Target sequence, an anti-sigma factor antagonist from Cyanobacteriota: MNQNIKIIQLTGILDGTQADQLRNEVSQCLTTGARCVLIDFQDVTFMDSSGLAALITAVRLIHDQGKKLYLCSVNQQVKMLLELTSMDRIFRIFADQEEFLTQAKDEPSS

Starting sequence, a 65-residue minibinder: SSKAILKFRKDSFPELIEEWIKDPDNPELQERIRKFVEDTKKLFKKKGINSEEAKEFIKFMDYFA

In silico complex, binder last:
């Protein structure tokens, strides 16, 4: 795995009960040297508004350290929540890890 | 209409969050977000806007207020 990229794979239901765990995982990533964090939603089946708020907080933490956060593999329910809240404007979302790794290599080197 | 009002508030919130992400310790921005959330709740209550979409949007915004 590229040392410049840290991948966090989430599973199941992303709601308010997951907020502390997500924050802790992001905080641990911020202590490494990684400049990019990719959150993989492949195994996430459902997200509610509390889970989305936790993601926004993670973006803030990552941005405060001068790093980038990306998402991939969101399902239709997650996509609908992002659109419902208009937060799809906040996130860069890739179809899967492969697309991210291909396109993100071109973006950060610029 | 209820859909138009909801859309208008929804379209305004991302700009506040983008600003907050860039300057998270800014107390004036935090207050603007809090007032936006309170004003939106009052407007939805006054207009009887209580769809599941509106409830979910309020629940989301409340996290930042």
């Amino acid at each position: 795995m590229n040392q410049n990229i840290k991948i966090i794979q989430l599973t199941g239901i992303l709601d308010g009960t997951q907020a502390d765990q997500l924050r802790n995982e992001v905080s641990q990533c911020l202590t490494t040297g990684a400049r990019c964090v990719l959150i993989d939603f492949q195994d996430v089946t459902f997200m509610d508004s509390s889970g989305l708020a936790a993601l926004i907080t993670a973006v803030r933490l990552i941005h405060d350290q001068g790093k980038k956060l990306y998402l991939c593999s969101v399902n239709q329910q997650v996509k609908m929540l992002l659109e419902l809240t208009s937060m799809d404007r906040i996130f860069r979302i890739f179809a899967d890890q492969e697309e991210f790794l291909t396109q993100a290599k071109d973006e950060p080197s610029s | 209409s209820s859909k138009a009002i909801l859309k208008f508030r929804k379209d305004s919130f991302p700009e506040l969050i983008e600003e907050w992400i860039k300057d998270p310790d800014n107390p004036e921005l935090q207050e603007r977000i809090r007032k936006f959330v309170e004003d939106t709740k009052k407007l939805f209550k006054k207009k009887g806007i209580n769809s599941e979409e509106a409830k979910e949007f309020i629940k989301f915004m409340d996290y930042f207020a």

The site was a mostly helical surface of the target, with a hydrophobic patch formed by Leu52, Ala53, Ile56, Leu84, Met87 and Ile90. Around it lay the polar Ser49, Ser50, His63, Thr85 and Ser86 and the positively charged Arg60 and Arg89. The binder met this surface mainly with helices 1 and 3.

All structures and binding effects described here were predicted by computation, and none was measured. Each step was compared with the parent sequence, meaning the best design up to that point.

## Step 1: Leu6

After the replacement of leucine 6 to phenylalanine, the binder was predicted to hold the target far more tightly than the parent sequence did. Leu6, in helix 1, had no steady target contact, and Phe6 only grazed the target's Leu84. Nearby, the binder's Lys10 and Asp11 gained hydrogen bonds to target Ser86, although Lys10 lost its bond to the Leu84 backbone and binder Lys7 came near the like charge of target Arg89. The benefit may therefore have been indirect, through the seating of helix 1. Phe6 was carried forward.

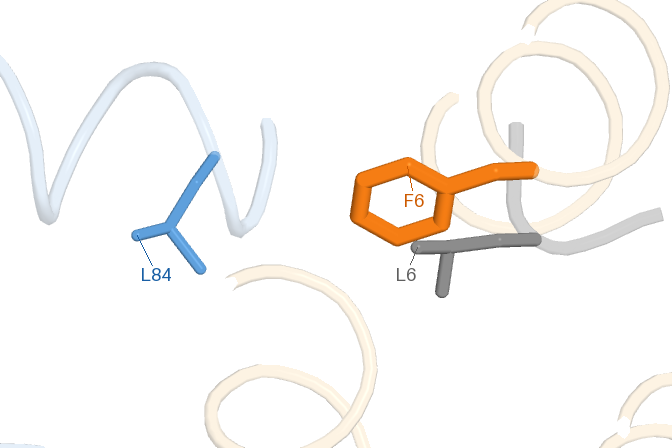
Leucine 6 to phenylalanine beside target Leu84, with the old side chain gray, the new one orange and the target blue. Each close-up shows one of several predicted models, with close polar atoms joined by dashes; the text counts only contacts that most of the models share.

## Step 2: Lys22

Applied to the parent sequence, lysine 22 to proline was computed to strongly disfavor binding. Lys22 had rested against the target's His63 from the end of helix 1, and the variant could not be placed reliably on the target. Proline lacks a backbone amide hydrogen and may have distorted this turn of the helix. Lys22 stayed.

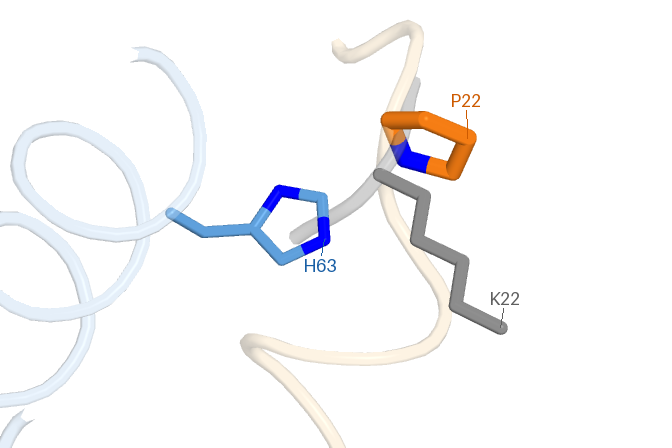
Lysine 22 to proline near target His63, with the variant laid onto the parent's pose.

## Step 3: Lys22

The predicted affinity of the lysine 22 to alanine variant stayed about level with the parent sequence. Alanine kept only a faint contact with the target's His63. This suggested that the lysine side chain contributed little, and that the trouble with proline lay in the backbone. The replacement was not kept.

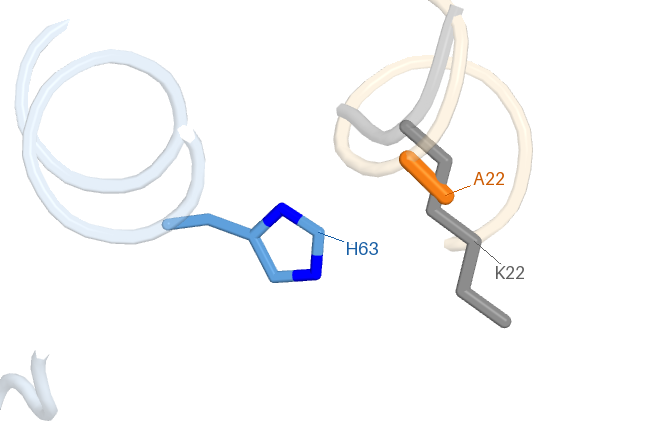
Lysine 22 to alanine beside target His63.

## Step 4: Lys59 and Phe60

The modelled outcome of lysine 59 to tyrosine with phenylalanine 60 to glutamine was a large loss of binding. In helix 3, Lys59 had only brushed the target's Ser49, whereas Phe60 had nestled among its Leu52, Ile56, Thr85 and Met87. No dependable bound arrangement emerged for the variant. A polar amide facing that hydrophobic patch seemed the likelier cause, but the replacements were not separated. Both were dropped.

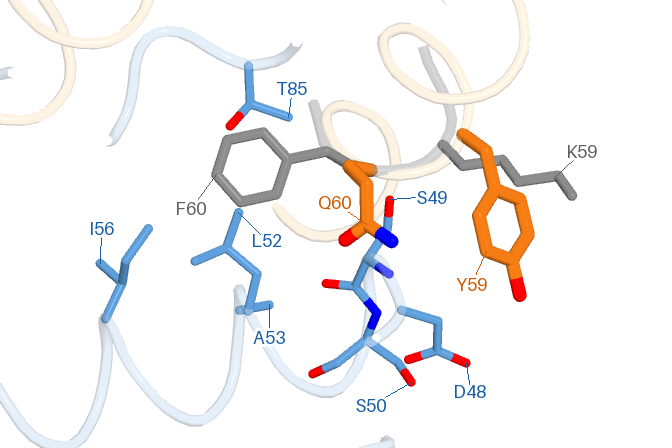
Lysine 59 to tyrosine and phenylalanine 60 to glutamine, laid onto the parent's pose near target Ser49, Leu52, Ile56 and Thr85.

## Step 5: Phe6

With phenylalanine 6 to proline applied, binding was expected to be reduced. The light contact with target Leu84 disappeared, as did the hydrogen bonds to target Ser86 gained in step 1, although binder Glu53 now leaned on Leu84. Both leucine and proline fared worse than phenylalanine here, so the ring may have helped to position helix 1. Phe6 stayed.

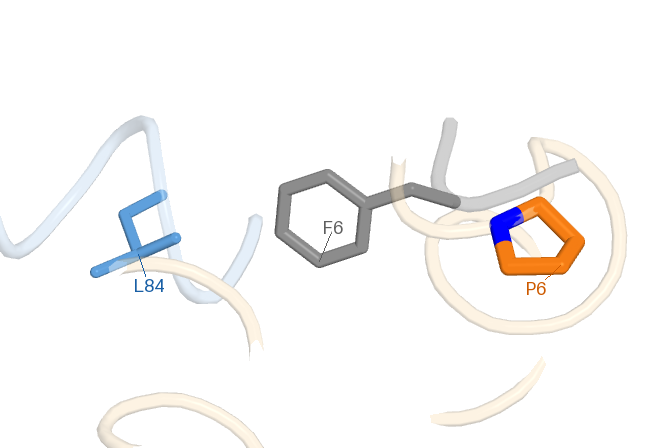
Phenylalanine 6 to proline near target Leu84.

## Step 6: Lys10 and Ile17

After lysine 10 to glutamine and isoleucine 17 to leucine, the binder was predicted to hold the target more loosely. In helix 1, Gln10 bonded to the backbone of target Leu84 instead of Glu83, and kept only its backbone hydrogen bond to target Ser86. Leu17 still met the target's Met87 but no longer its Ile56, which binder Trp20 also left. Either the altered hydrogen bonding or the thinner cover over Ile56 could have been responsible. Neither replacement was kept.

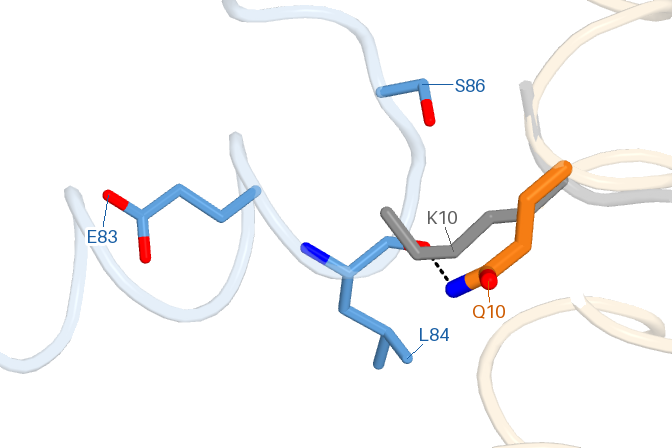
Lysine 10 to glutamine with target Glu83, Leu84 and Ser86.

## Step 7: Asp11 and Phe57

Applied together, aspartate 11 to glutamate and phenylalanine 57 to leucine were computed to be roughly neutral for binding. In helix 1, Asp11 had made a hydrogen bond to target Ser86 and a salt bridge with target Arg89, while the longer Glu11 made only a backbone hydrogen bond to Arg89. Binder Lys10 also lost its bonds to Ser86. In helix 3, Leu57 lay against target Thr85 as Phe57 had. The contacts did not explain why these polar losses cost so little. The parent sequence was retained.

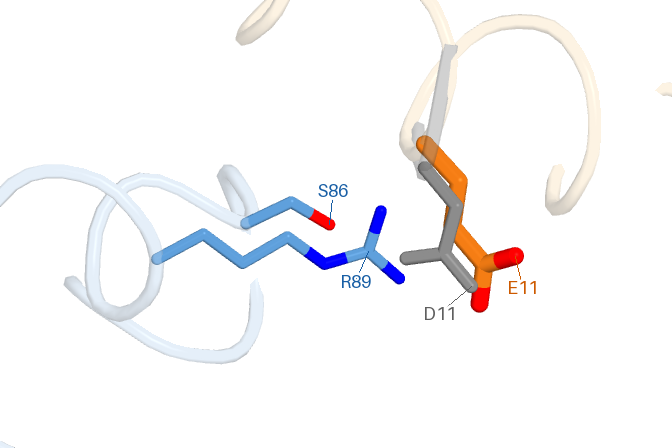
Aspartate 11 to glutamate with target Ser86 and Arg89.

## Step 8: Phe60

The predicted affinity of the phenylalanine 60 to valine variant sank far below that of the parent sequence. Valine reached the target's Ser49 and Leu52 but gave up Ile56, Thr85 and Met87, and binder Lys10 lost hydrogen bonds as well. Hydrophobic character alone was apparently insufficient, and the position seemed to need a ring large enough to span the patch. Phe60 stayed.

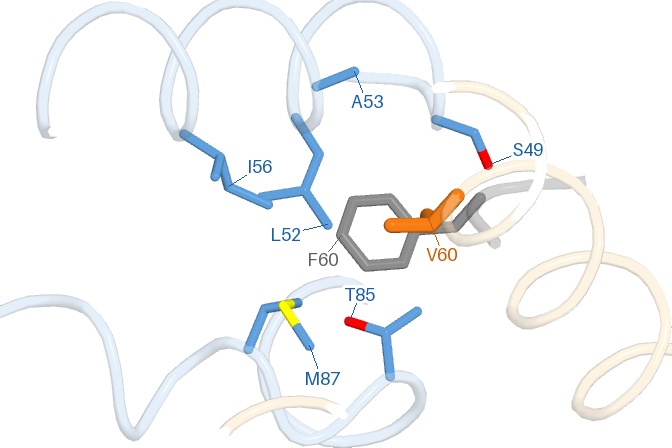
Phenylalanine 60 to valine among target Ser49, Leu52, Ala53, Ile56, Thr85 and Met87.

## Step 9: Pro24

The modelled outcome of proline 24 to glycine was an improvement in binding. Pro24, in the loop after helix 1, had pressed against the target's Arg60. Glycine hardly reached that residue, but the neighbouring binder Asp25 formed a salt bridge with it, and binder Asp11 added a backbone hydrogen bond to target Arg89. A more flexible loop plausibly let Asp25 turn toward the positive charge. Gly24 was carried forward.

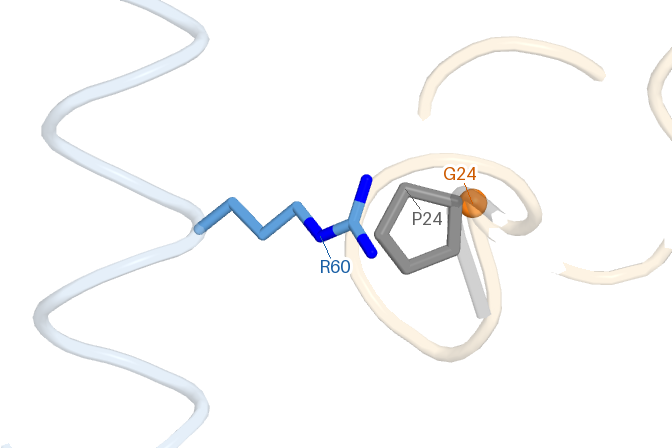
Proline 24 to glycine beside target Arg60.

## Step 10: Glu53 and Tyr63

With glutamate 53 to alanine and tyrosine 63 to histidine applied, binding was expected to be enhanced. Both sat in helix 3, where position 53 only skimmed target Leu84 before and after. Tyr63 had lain across the target's Ser49, Ser50 and Ala53. The smaller histidine left Ser49, kept the other contacts and added a hydrogen bond to Ser50. Binder Lys10 and Phe60 also gained packing against target Leu84 and Ala53, respectively. The fit may have become closer, though neither replacement could be credited alone. Both were carried forward.

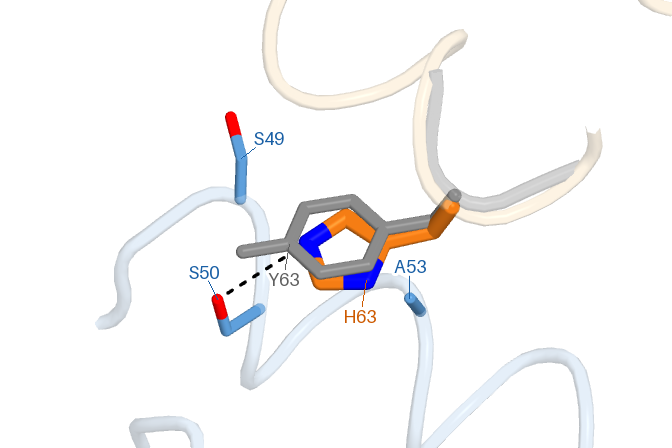
Tyrosine 63 to histidine with target Ser49, Ser50 and Ala53.

## Step 11: Pro14 and Glu56

After proline 14 to histidine and glutamate 56 to threonine, the binder was predicted to hold on about as tightly as the parent sequence. Pro14, in helix 1, had sat against the target's Ser86, Met87 and Arg89, whereas histidine bonded to the Ser86 backbone and leaned on Arg89 and Ile90. In helix 3, Thr56 kept contact with target Leu84 but lost glutamate's hydrogen bonds to target Ser49. Binder Lys10 lost contacts too. Gains and losses may have cancelled, and the pair was not kept.

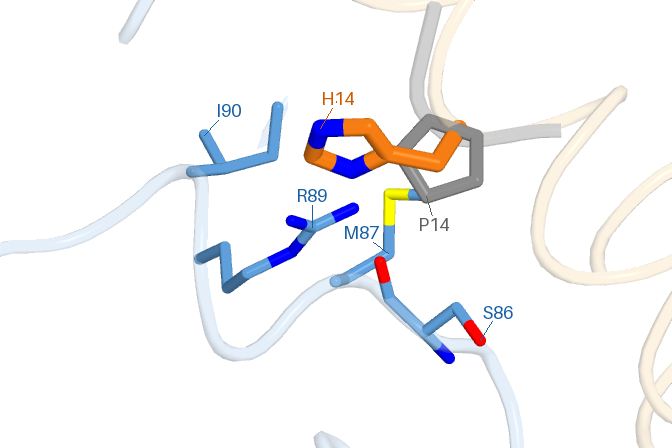
Proline 14 to histidine with target Ser86, Met87, Arg89 and Ile90.

## Step 12: binder Ala53

Applied to the parent sequence, alanine 53 to glutamine was neutral for computed binding. Both side chains made only glancing contact with the target's Leu84, so this peripheral position seemed to accept either a small or a longer uncharged residue. The alanine stayed.

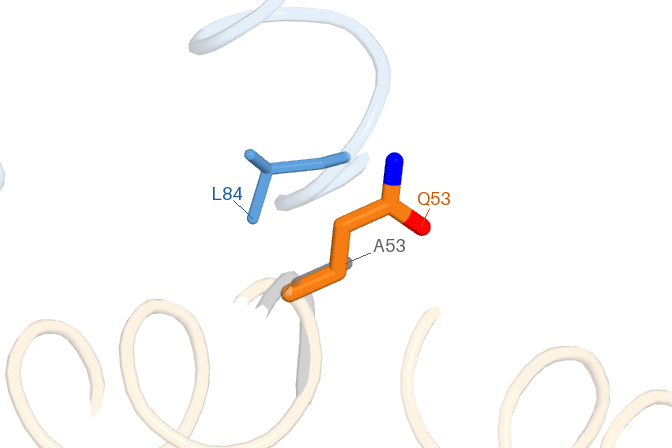
Alanine 53 to glutamine near target Leu84.

## Step 13: Lys22

The lysine 22 to threonine variant's predicted affinity remained level with the parent sequence. Threonine rested on the target's His63 as lysine had. Like alanine earlier, it suggested that neither length nor positive charge mattered much here. Lys22 was retained.

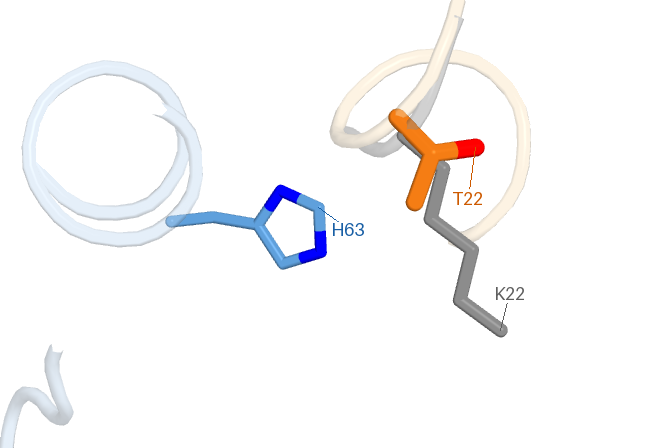
Lysine 22 to threonine beside target His63.

## Step 14: Asp11 and Ile17

For aspartate 11 to isoleucine with isoleucine 17 to threonine, the modelled outcome was a loss of binding. Ile11 gave up the salt bridge with target Arg89 and the hydrogen bonds to Arg89 and Ser86, leaving only a faint touch on Ser86. Thr17 still met the target's Ile56, Met87 and Ile90, but brought a hydroxyl to that nonpolar surface. Since step 7 had lost the salt bridge without a net penalty, polarity at position 17 was a reasonable but unproven suspect. Both replacements were dropped.

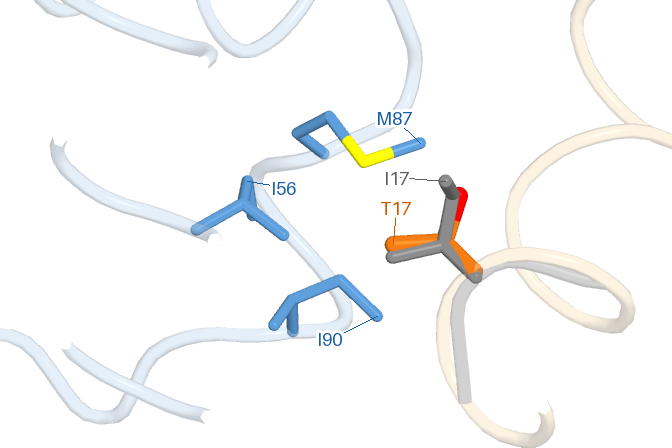
Isoleucine 17 to threonine with target Ile56, Met87 and Ile90.

## Step 15: binder His63

With the binder's histidine 63 changed to phenylalanine, binding was expected to be maintained. Phenylalanine lost the hydrogen bond to target Ser50 but covered the target's Ser49 as well as Ser50 and Ala53. The bond thus appeared dispensable, perhaps because broader ring packing made up for it. The histidine stayed.

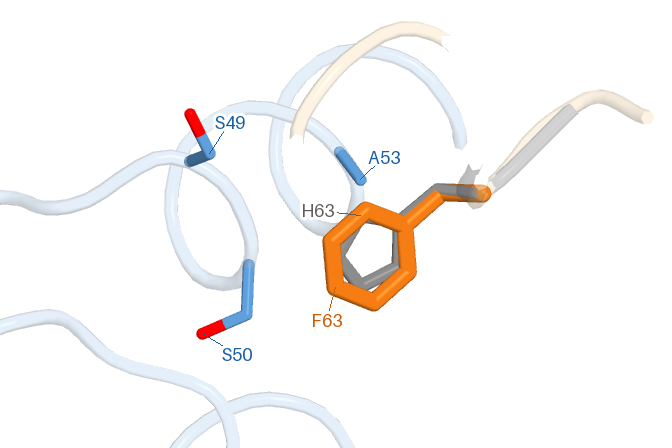
Histidine 63 to phenylalanine with target Ser49, Ser50 and Ala53.

## Step 16: Phe13 and Glu18

After phenylalanine 13 to tyrosine and glutamate 18 to aspartate, the binder was predicted to hold the target far more loosely. Either ring at position 13 only grazed target Met87. The shorter Asp18 largely withdrew from target Ile90, and binder Lys10 stopped packing against target Leu84. These modest changes did not explain so large a loss. The added hydroxyl or aspartate's low helix propensity might have unsettled helix 1. Neither replacement was kept.

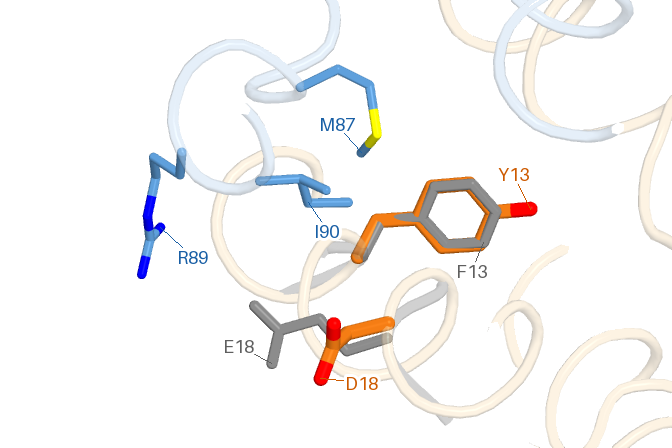
Phenylalanine 13 to tyrosine and glutamate 18 to aspartate with target Met87, Arg89 and Ile90.

## Step 17: Lys59

Applied to the parent sequence, lysine 59 to leucine left computed binding about the same. Leucine, like lysine, scarcely reached the target's Ser49. This tolerance fitted the idea that position 60 drove the loss in step 4, although tyrosine itself was not tried alone at position 59. Lys59 stayed.

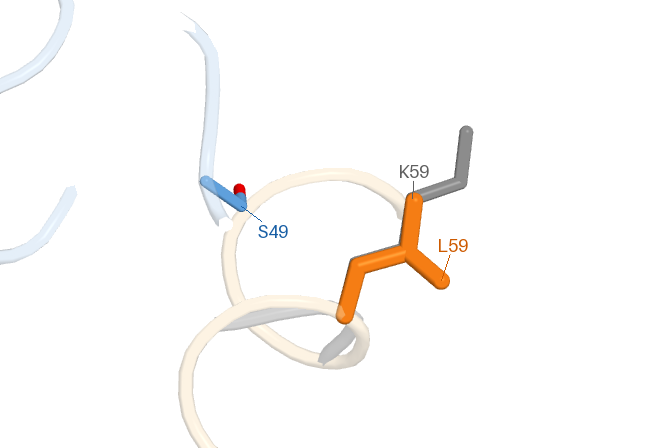
Lysine 59 to leucine near target Ser49.

## Step 18: Ile21 and Phe60

With isoleucine 21 to arginine and phenylalanine 60 to tyrosine, predicted affinity fell far below that of the parent sequence. Ile21, in helix 1, had fitted against the target's Val59, Arg60 and His63, while Phe60 had covered the hydrophobic patch. The variant's placement was too uncertain to give new contacts. Arginine may have been repelled by target Arg60, and tyrosine may have required burying an unpaired hydroxyl. Both were discarded.

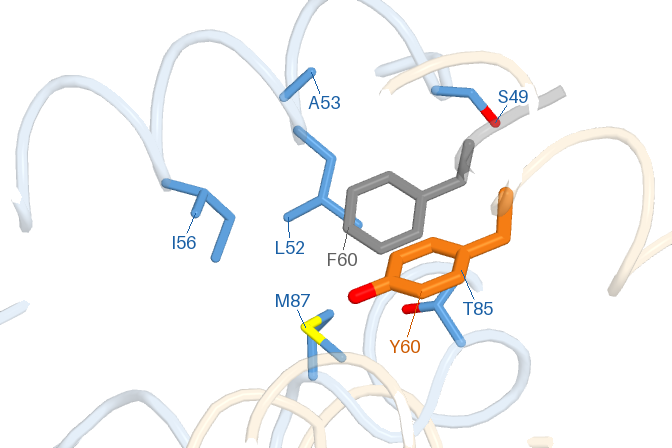
Phenylalanine 60 to tyrosine, laid onto the parent's pose among target Leu52, Ala53, Ile56, Thr85 and Met87.

## Step 19: Pro14

The modelled outcome of proline 14 to aspartate was weaker binding. Proline's packing against the target's Ser86, Met87 and Arg89 gave way to marginal contacts, and no salt bridge to Arg89 formed. Binder Lys10 also lost contacts with target Glu83, Leu84 and Ser86. Histidine had been tolerated in step 11 while still packing against the target, so close contact seemed more useful here than a complementary charge. Pro14 stayed.

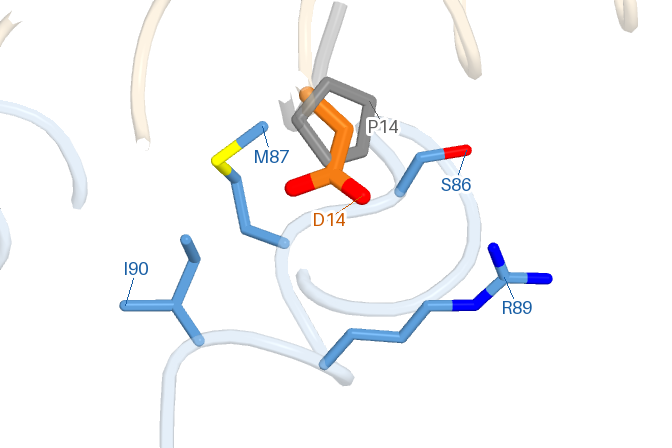
Proline 14 to aspartate with target Ser86, Met87, Arg89 and Ile90.

## Resulting design

The best sequence overall: SSKAIFKFRKDSFPELIEEWIKDGDNPELQERIRKFVEDTKKLFKKKGINSEAAKEFIKFMDHFA

It combined leucine 6 to phenylalanine, proline 24 to glycine, glutamate 53 to alanine and tyrosine 63 to histidine. Its predicted binding was far better than that of the starting sequence, and its interface was modelled with confidence.

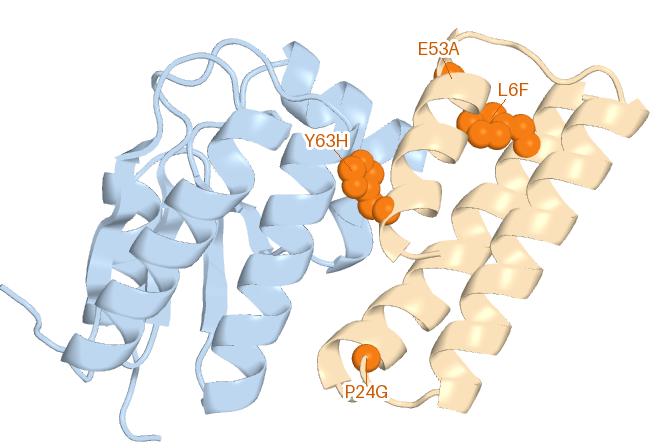
The final complex, with the target pale blue, the binder pale orange and the side chains that differ from the start as orange spheres.

## What the target wanted from a binder

The predictions favored a nonpolar centre, with binder Phe60 spanning the target's Leu52, Ile56, Thr85 and Met87, surrounded by binder Ile17, Trp20, Ile21, Phe57 and Phe64. They also favored phenylalanine at binder position 6, a closely packing residue at 14, and glycine at 24, beside the Asp25 that paired with target Arg60. At the rim, binder Lys10, Asp11 and Glu56 supplied polar contacts to the target's Ser86, Arg89 and Ser49, though some of these were lost in paired replacements at no net cost. Binder position 63 accepted histidine or phenylalanine, and positions 22, 53 and 59 allowed some variety.

The predictions disfavored a small side chain at binder position 60, proline at 6 or 22, and aspartate at 14. On the less certain evidence of paired replacements, they also argued against added polarity at 17 or 60, arginine at 21, glutamine at 10 with leucine at 17, and tyrosine at 13 with aspartate at 18.